# Mutating a minibinder against a MarR family protein

The target is a MarR family protein from Eubacteriales.

Target sequence: MLENALKNAFGINCHLEQIKLKGLPLYMVSGRVFYSAVMGDASFLIAKLSDREKFGVVAFKKQLSQYMEKTGLNVAFCFDDITRVQRDALIAKEIPFISLPDQIFLPFLGVMLSNNLKRKMIVSTDKMMPATQCLFLYLLYKSGNDFFIKKQAADDLGLTKMSITRASEQLKQMELIREERVGKEIRMVPNYRGRELFEVAKDYLINPVQKIVHTKITKEEGLFIAGETMLSRHSMLAAPSEDVYAVVKGSDIVSGFEEIDTRWQDDIRTSRVELWKYDPGLFANSGEVDPVSLAMSLSDNADERVEGELQSFLEEYKW

Starting binder sequence: EEKRPVILALIFPDSKSEKRMKEIAEARVKNLEKNGYEVVELVMFKDKDFKEGLKKYRDLLKKYD

Here is the predicted structure of the unmutated complex.
């Protein structure tokens, strides 16, 4: 771990040898492990602290001076885990440190490397990214849970660790969730539930539809009923002349579509297939897309009848 | 597939040429990317500029908090 962290930061092997220091006060030596580190032409000392030690940057700064005075070598503290507050405090005091697996602040070797970053650069629009909306829907539809775990949500949604991290940060900046630390576990806790969560989030939600194709459907497997077709099943709206389905963009099913130009072939019965920015099947029920995604897919529709029936549909929905 | 984001700062001796600094930085970024990291911010400065460079590094950390 420690040798690997240094190798990743410097690109060369580091040789560590455990040593003992003498002639120092007991509080500076007891319970600590010391290494002589050799990396290319550079030599320095690493003082690894135990988890039981109190974290105090004022004390560390003073001890740093005493180690250097006694040994004549640059010294870095090594921690197994530190918080962002602790990291920032160490950096502010210019205290060299290593925190596993890959946080390094070694100004005497000319390298600083920080991980555990949040992406604060949520793109411009005050709108959810597609992955963020997936996570939002997960929290909304599973409102019986008191809290949520990022890894479990990522696994359930088919999202990478980075995608779920970005999604949760975006929801936190929108004040839709908060994070609570329990040990090393970070829990997502919705600030609202049910209808209230939807109403607060409404202006951040995106239209899931990226593209619409007109095609003949030969096999309905993997397609979900959507758009005005779904709304007509749950409202007073007449069914549309083209059945409406949804599928995620990039699905293998999409490659099998023969796009039909309805301007030239007006006697051919086609279906409308919406290519979605996220998987319409994630929260589907009985072959239909989820209610909130339906609402957002119709949000750009100028027809007042559709808007009115959609509002009634959402008012009658059991949250 | 999605690489872990990191901020990298490199500090050089005052005598190091700008050309050599760039070469070293490119090699360090390439090595980190090979090891599964994405360098989202790169800061380079010389020893004489340490206070300014460190302030920039700390400001970048706040940007990503």
């Amino acid at each position: 771990m420690l040798e690997n962290a240094l190798k990743n930061a410097f690109g060369i092997n580091c040789h560590l040898e455990q040593i003992k220091l003498k002639g120092l006060p007991l509080y500076m030596v007891s319970g600590r492990v010391f290494y002589s580190a050799v990396m290319g032409d550079a030599s320095f000392l690493i003082a690894k602290l135990s988890d039981r030690e109190k974290f105090g940057v004022v004390a560390f700064k003073k001890q740093l001076s005493q180690y250097m005075e006694k040994t004549g070598l640059n010294v870095a503290f090594c921690f197994d885990d530190i918080t962002r507050v602790q990291r920032d405090a160490l950096i502010a005091k210019e205290i060299p440190f290593i925190s596993l697996p890959d946080q390094i602040f070694l100004p005497f070797l000319g390298v600083m490397l920080s991980n555990n970053l949040k992406r604060k650069m949520i793109v411009s629009t005050d709108k959810m990214m597609p992955a963020t909306q997936c996570l939002f829907l997960y929290l909304l539809y599973k409102s019986g849970n008191d809290f949520f775990i990022k890894k479990q949500a990522a696994d359930d949604l088919g999202l990478t660790k980075m995608s779920i991290t970005r999604a949760s940060e975006q929801l936190k900046q929108m004040e839709l969730i908060r994070e609570e630390r329990v040990g090393k576990e970070i829990r997502m806790v919705p600030n609202y539930r049910g209808r209230e969560l939807f109403e607060v989030a409404k202006d951040y939600l995106i239209n899931p539809v990226q593209k619409i194709v007109h095609t003949k459907i030969t096999k309905e497997e993997g397609l979900f009923i959507a758009g005005e077709t779904m709304l007509s099943r749950h409202s007073m709206l007449a069914a549309p002349s083209e059945d409406v389905y949804a599928v995620v963009k990039g699905s293998d099913i999409v490659s099998g579509f023969e796009e039909i130009d309805t301007r030239w072939q007006d006697d051919i019965r086609t279906s409308r297939v919406e290519l979605w920015k996220y998987d319409p099947g994630l929260f589907a029920n009985s072959g239909e897309v989820d209610p909130v995604s339906l609402a957002m897919s119709l949000s750009d529709n100028a027809d007042e009848r559709v808007e009115g029936e959609l509002q009634s549909f959402l008012e009658e929905y059991k949250w | 597939e999605e690489k872990r984001p990191v901020i990298l700062a490199l500090i050089f001796p005052d005598s190091k040429s700008e050309k050599r600094m760039k070469e070293i930085a490119e090699a360090r970024v390439k090595n980190l990317e090979k090891n599964g990291y994405e360098v989202v911010e790169l800061v380079m400065f010389k020893d004489k500029d340490f206070k300014e460079g460190l302030k920039k590094y700390r400001d970048l950390l706040k940007k990503y908090d």

All structures and binding effects here are computed by a model, not measured.

## 1. Arg28Ala + Tyr57Phe

In the binder's first helix, Arg28 rests against target Phe10; in its second, Tyr57 touches target Met112 and hydrogen-bonds to target Ser114. Predicted binding is greatly reduced, so the starting design remains the running best. The mutant has no reliable placement on the target. Losing the long arginine side chain or the tyrosine hydroxyl could be responsible.

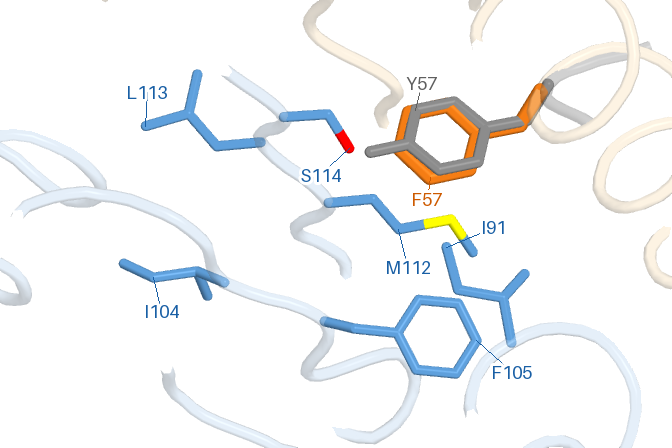
Tyr57Phe overlaid on the earlier complex, with the old side chain gray, the new one orange, and target residues including Met112 and Ser114 blue. The close-ups each come from a single predicted structure, whose polar contacts are dashed; only those that persist from model to model count as bonds in the text.

## 2. Leu54Asp

Binder Leu54, in the second helix, sits against target Glu94, Phe105 and Met112. The predicted effect is strongly negative, and the mutation is dropped. No dependable complex emerges. Aspartate probably suffers both from burying its charge among hydrophobic groups and from repulsion by target Glu94.

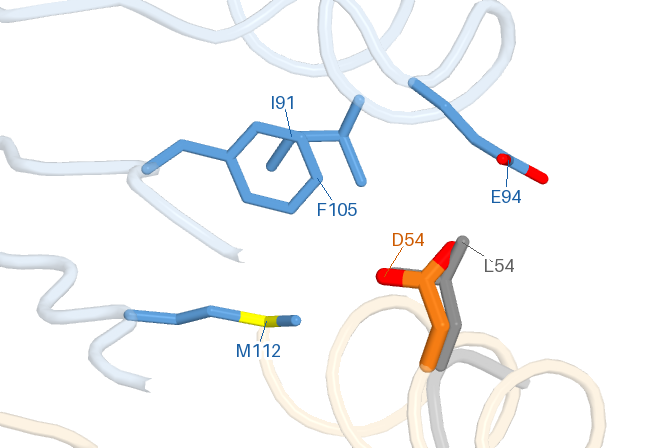
Leu54Asp overlaid on the earlier complex, beside target Glu94, Phe105 and Met112.

## 3. Ile7Asp + Leu8Val

In the binder's first strand, Ile7 pairs its backbone with target Ser114 and touches target Leu117, while Leu8 meets target Leu113. The mutant is predicted to bind far worse and is discarded. Its position on the target is uncertain. Aspartate is charged and a poor strand former, and valine has less reach than leucine, so either could weaken this segment.

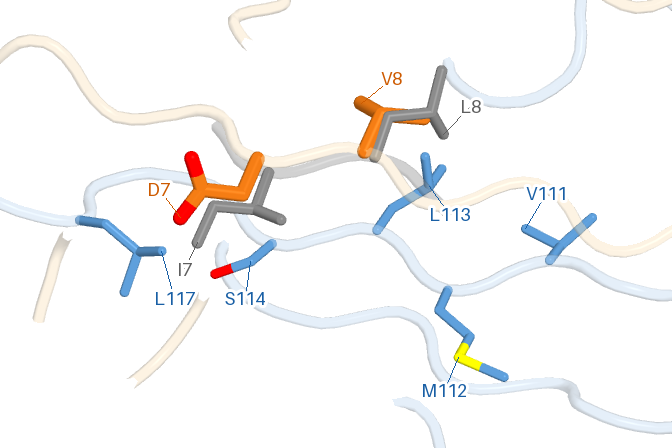
Ile7Asp + Leu8Val with target Leu113, Ser114 and Leu117.

## 4. Glu2Arg + Arg28Trp

Binder Glu2, in a loop, only grazes target Met162, and binder Arg28 contacts target Phe10. The pair is predicted to impair binding severely and is not kept. The model settles on no clear arrangement. A rigid tryptophan may not fit where a flexible arginine does, though the charge reversal could also matter.

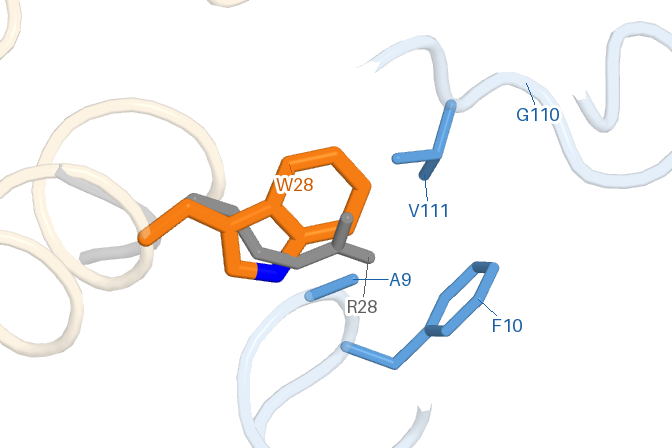
Arg28Trp overlaid on the earlier complex, near target Ala9, Phe10 and Val111.

## 5. Phe50Tyr + Tyr57Thr

In the binder's second helix, Phe50 lies against target Glu94 and Pro107, and Tyr57 against target Met112 and Ser114. Predicted binding is sharply reduced, and the running best stands. New contacts cannot be assigned with confidence. Both mutants lacking Tyr57 fare badly, suggesting that it matters, but neither isolates it.

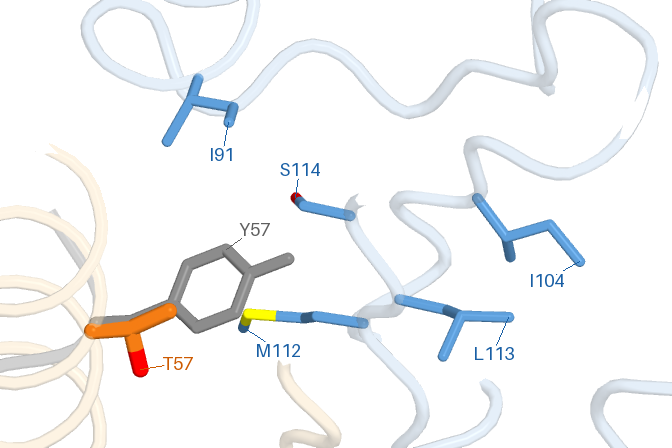
Tyr57Thr overlaid on the earlier complex, near target Ile91, Met112 and Ser114.

## 6. Leu10Met

Binder Leu10, in the first strand, lightly brushes target Gly110 and Val111. The predicted effect is negative, so leucine stays. Methionine skims only target Gly110. Elsewhere, binder Arg28 gains a hydrogen bond to the backbone of target Ala9, and binder Leu61 leaves target Arg87. These small shifts do not clearly explain the result.

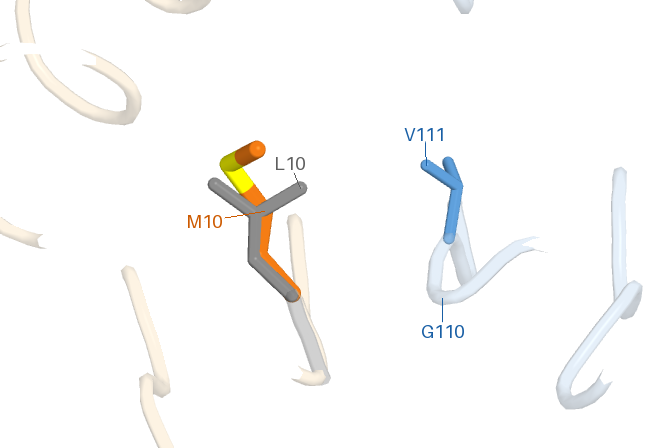
Leu10Met beside target Gly110 and Val111.

## 7. Ile11Phe + Leu54Ile

Ile11, in the binder's first strand, pairs its backbone with target Gly110 and also touches target Pro107 and Met112. Binder Leu54 meets target Glu94, Phe105 and Met112. The mutant is predicted to bind worse and is set aside. Phe11 loses target Pro107 and Ile54 loses target Glu94, although a few contacts form elsewhere. Both stay hydrophobic, so a poorer shape match at either site seems likely.

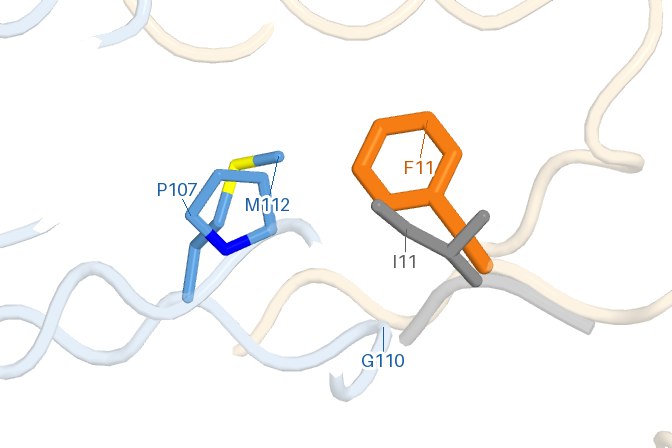
Ile11Phe with target Pro107, Gly110 and Met112.

## 8. Asp65Lys

The binder's C-terminal Asp65 forms a salt bridge with target Arg87, close to the like charge of target Asp88. Predicted binding is much reduced, and aspartate is retained. Lysine finds no lasting partner. It probably turns attraction to target Arg87 into repulsion, which relief from the neighboring acid does not offset.

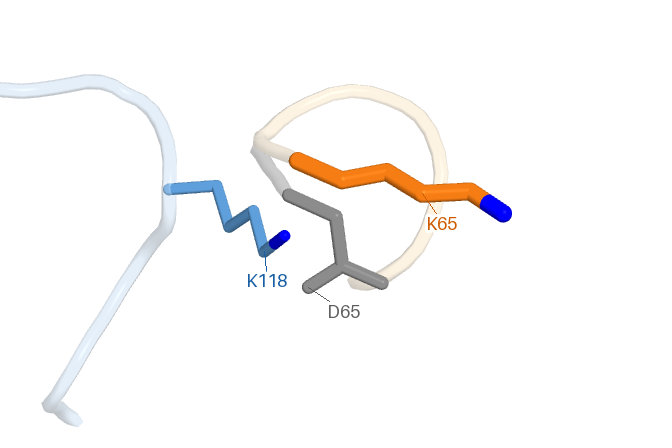
Asp65Lys with target Lys118, the old binder overlaid on the new complex.

## 9. Leu32Glu + Tyr64Phe

Leu32, in the binder's first helix, contacts target Leu113. Tyr64, in its second, touches target Leu117 and shares a backbone hydrogen bond with target Lys118. The mutations have a large negative predicted effect and are dropped. The bound geometry is unresolved. A charge at a hydrophobic contact is a plausible cause, but the lost hydroxyl cannot be excluded.

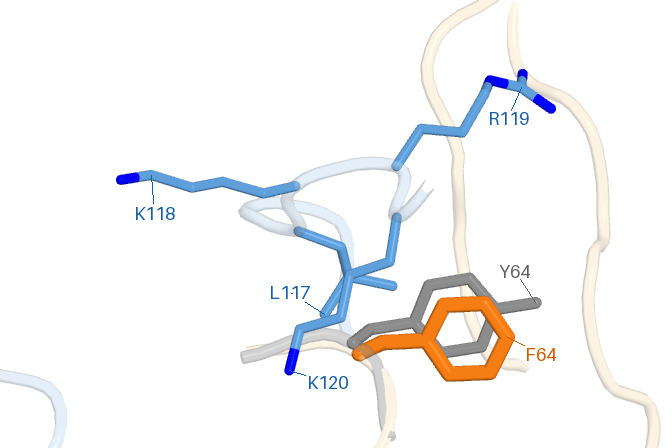
Tyr64Phe near target Leu117, Lys118 and Lys120.

## 10. Pro5Glu

Binder Pro5, early in the first strand, leans on target Leu117. Predicted binding is essentially unchanged, and the running best keeps proline. Glutamate only grazes target Ser114, Asn115 and Asn116. Binder Ile7 and Tyr64 lose target Leu117, and binder Glu38 loses its salt bridge to target Arg119. A new contact between binder Phe50 and target Met112 may partly compensate.

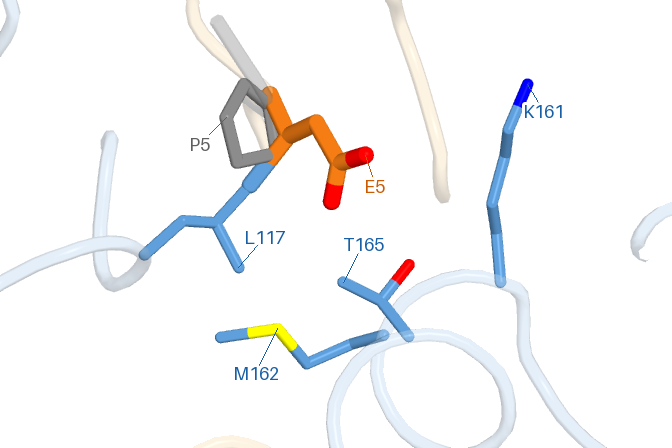
Pro5Glu with target Leu117, Lys161 and Met162, the old binder overlaid on the new complex.

## 11. Leu8Met + Arg28Lys

Binder Leu8 touches target Leu113, and binder Arg28 touches target Phe10. Predicted binding is improved, and this mutant becomes the running best. Met8 keeps the contact with target Leu113, whereas Lys28 has no stable partner. Binder Leu54 gains target Ile91, while binder Leu32 and Glu38 lose target Leu113 and Arg119, respectively. Flexible methionine may let the interface settle differently, but neither mutation can be credited alone.

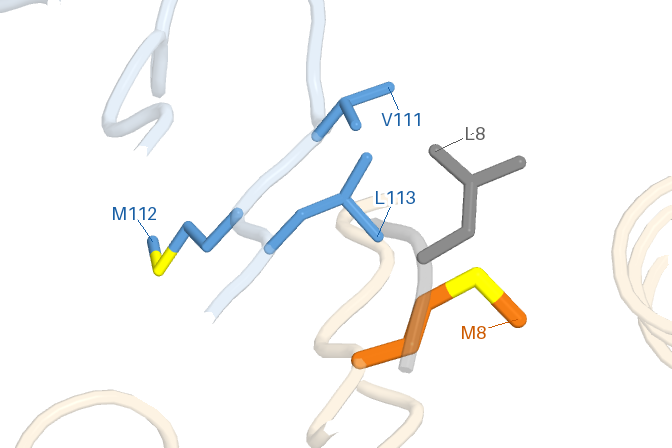
Leu8Met beside target Val111, Met112 and Leu113.

## 12. Ile11Asn

Binder Ile11 lies against target Pro107, Gly110 and Met112, with a backbone hydrogen bond to the glycine. The mutant is predicted to bind better, so Asn11 joins Met8 and Lys28 in the running best. Asparagine preserves that pairing and adds a hydrogen bond to the backbone of target Pro107. Binder Leu10 now packs against target Val111, and binder Phe50 against target Met112. The amide probably satisfies a backbone group that isoleucine could only cover.

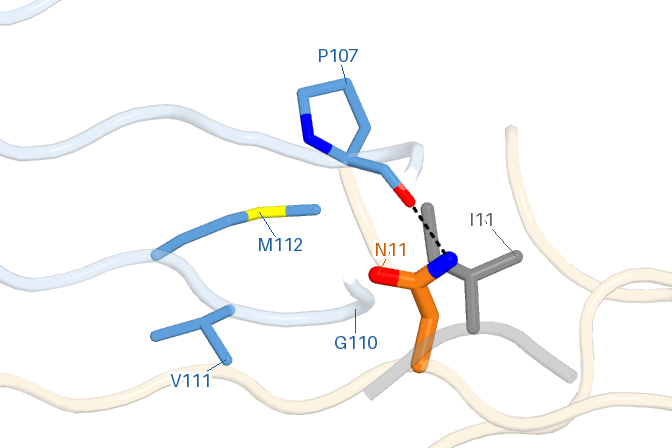
Ile11Asn with target Pro107, Gly110, Val111 and Met112.

## 13. Val40Ile

Val40, in a binder loop, makes marginal contact with target Leu117. The predicted effect is about neutral, and valine stays. Isoleucine is just as peripheral, so its extra carbon apparently buries little.

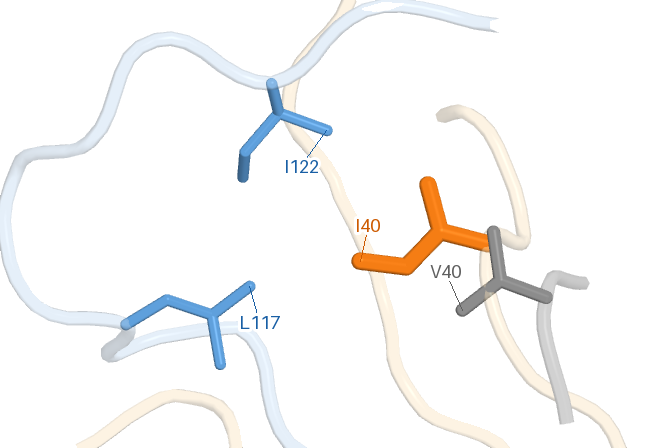
Val40Ile near target Leu117 and Ile122.

## 14. Phe50Leu + Asp65Glu

In the running best, Phe50 contacts target Glu94, Pro107 and Met112, and Asp65 forms salt bridges with target Arg84 and Arg87. The pair is predicted to impair binding and is not carried forward. Leu50 merely brushes target Glu94. Glu65 still touches target Arg84 but bridges only to target Arg87. Either the lost aromatic packing or the lost salt bridge could outweigh contacts gained elsewhere.

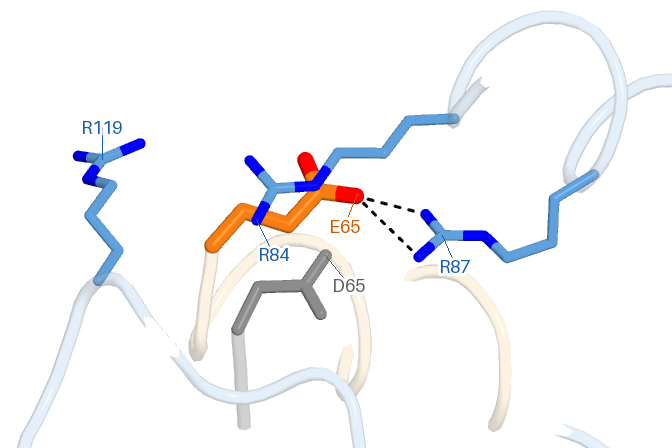
Asp65Glu with target Arg84, Arg87 and Arg119.

## 15. Val6Leu

Binder Val6, in the first strand, rests on target Leu113 and Ser114. The mutant is predicted to bind about equally well, leaving the running best in place. Leucine contacts target Asn115 instead, and binder Tyr57 regains a hydrogen bond to target Ser114. The exchange appears roughly even.

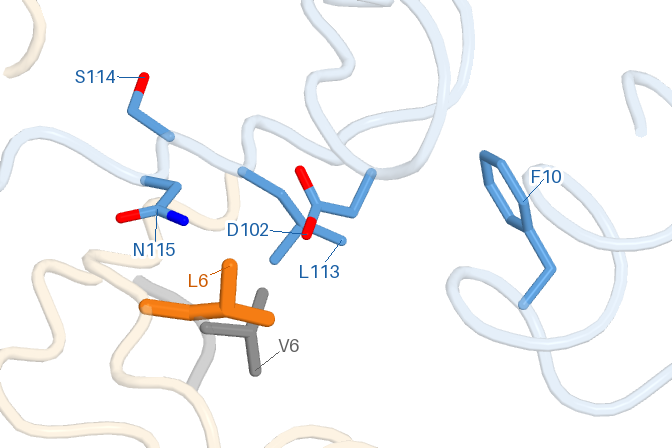
Val6Leu beside target Leu113, Ser114 and Asn115.

## 16. Val6Glu

The same binder valine, against target Leu113 and Ser114, becomes glutamate. Predicted binding is reduced, and valine is retained. Glu6 touches target Leu113 and Asn115. Binder Leu32 moves from target Phe10 to Leu113, binder Tyr37 loses target Ala9, and binder Asn31 and Asn35 gain hydrogen bonds to the backbone of target Asn8. The charge may unsettle nearby hydrophobic packing that leucine preserves.

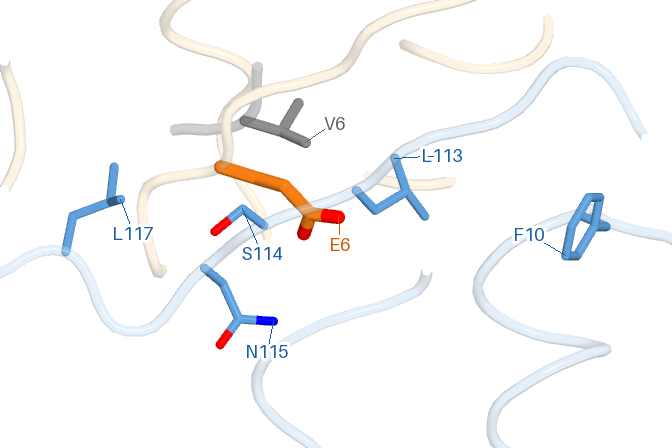
Val6Glu with target Phe10, Leu113 and Asn115.

## The best design and what the target favors

The overall best is Leu8Met + Ile11Asn + Arg28Lys, which is predicted to bind far better than the start and has a confidently modelled interface.

Final binder sequence: EEKRPVIMALNFPDSKSEKRMKEIAEAKVKNLEKNGYEVVELVMFKDKDFKEGLKKYRDLLKKYD

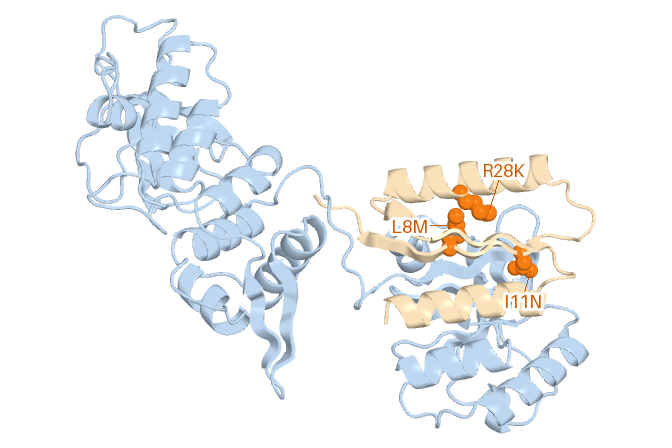
The final complex, with the target pale blue, the binder pale orange and the side chains from Leu8Met + Ile11Asn + Arg28Lys as orange spheres.

The predictions favor a binder strand whose residues 7, 9 and 11 pair backbones with target Ser114, Met112 and Gly110. Along it, they favor hydrophobic side chains: valine or leucine at 6, isoleucine at 7, methionine at 8 (tested only with Lys28) and leucine at 10. At 11 they prefer asparagine, which can hydrogen-bond to the target backbone.

On the binder's second helix, the favored set is aromatic Phe50 and Tyr57 with aliphatic Leu54, all gathered around target Met112, although the evidence for the aromatics comes from double mutants. Binder position 65 is best left acidic, facing target Arg84 and Arg87. The changes tried at binder positions 5 and 40 make little difference.

The clearest things to avoid in the binder are an acid at 54 or 6, lysine at 65 and methionine at 10. Double mutants also argue, less directly, against acids at 7 and 32 and against alanine or tryptophan at 28.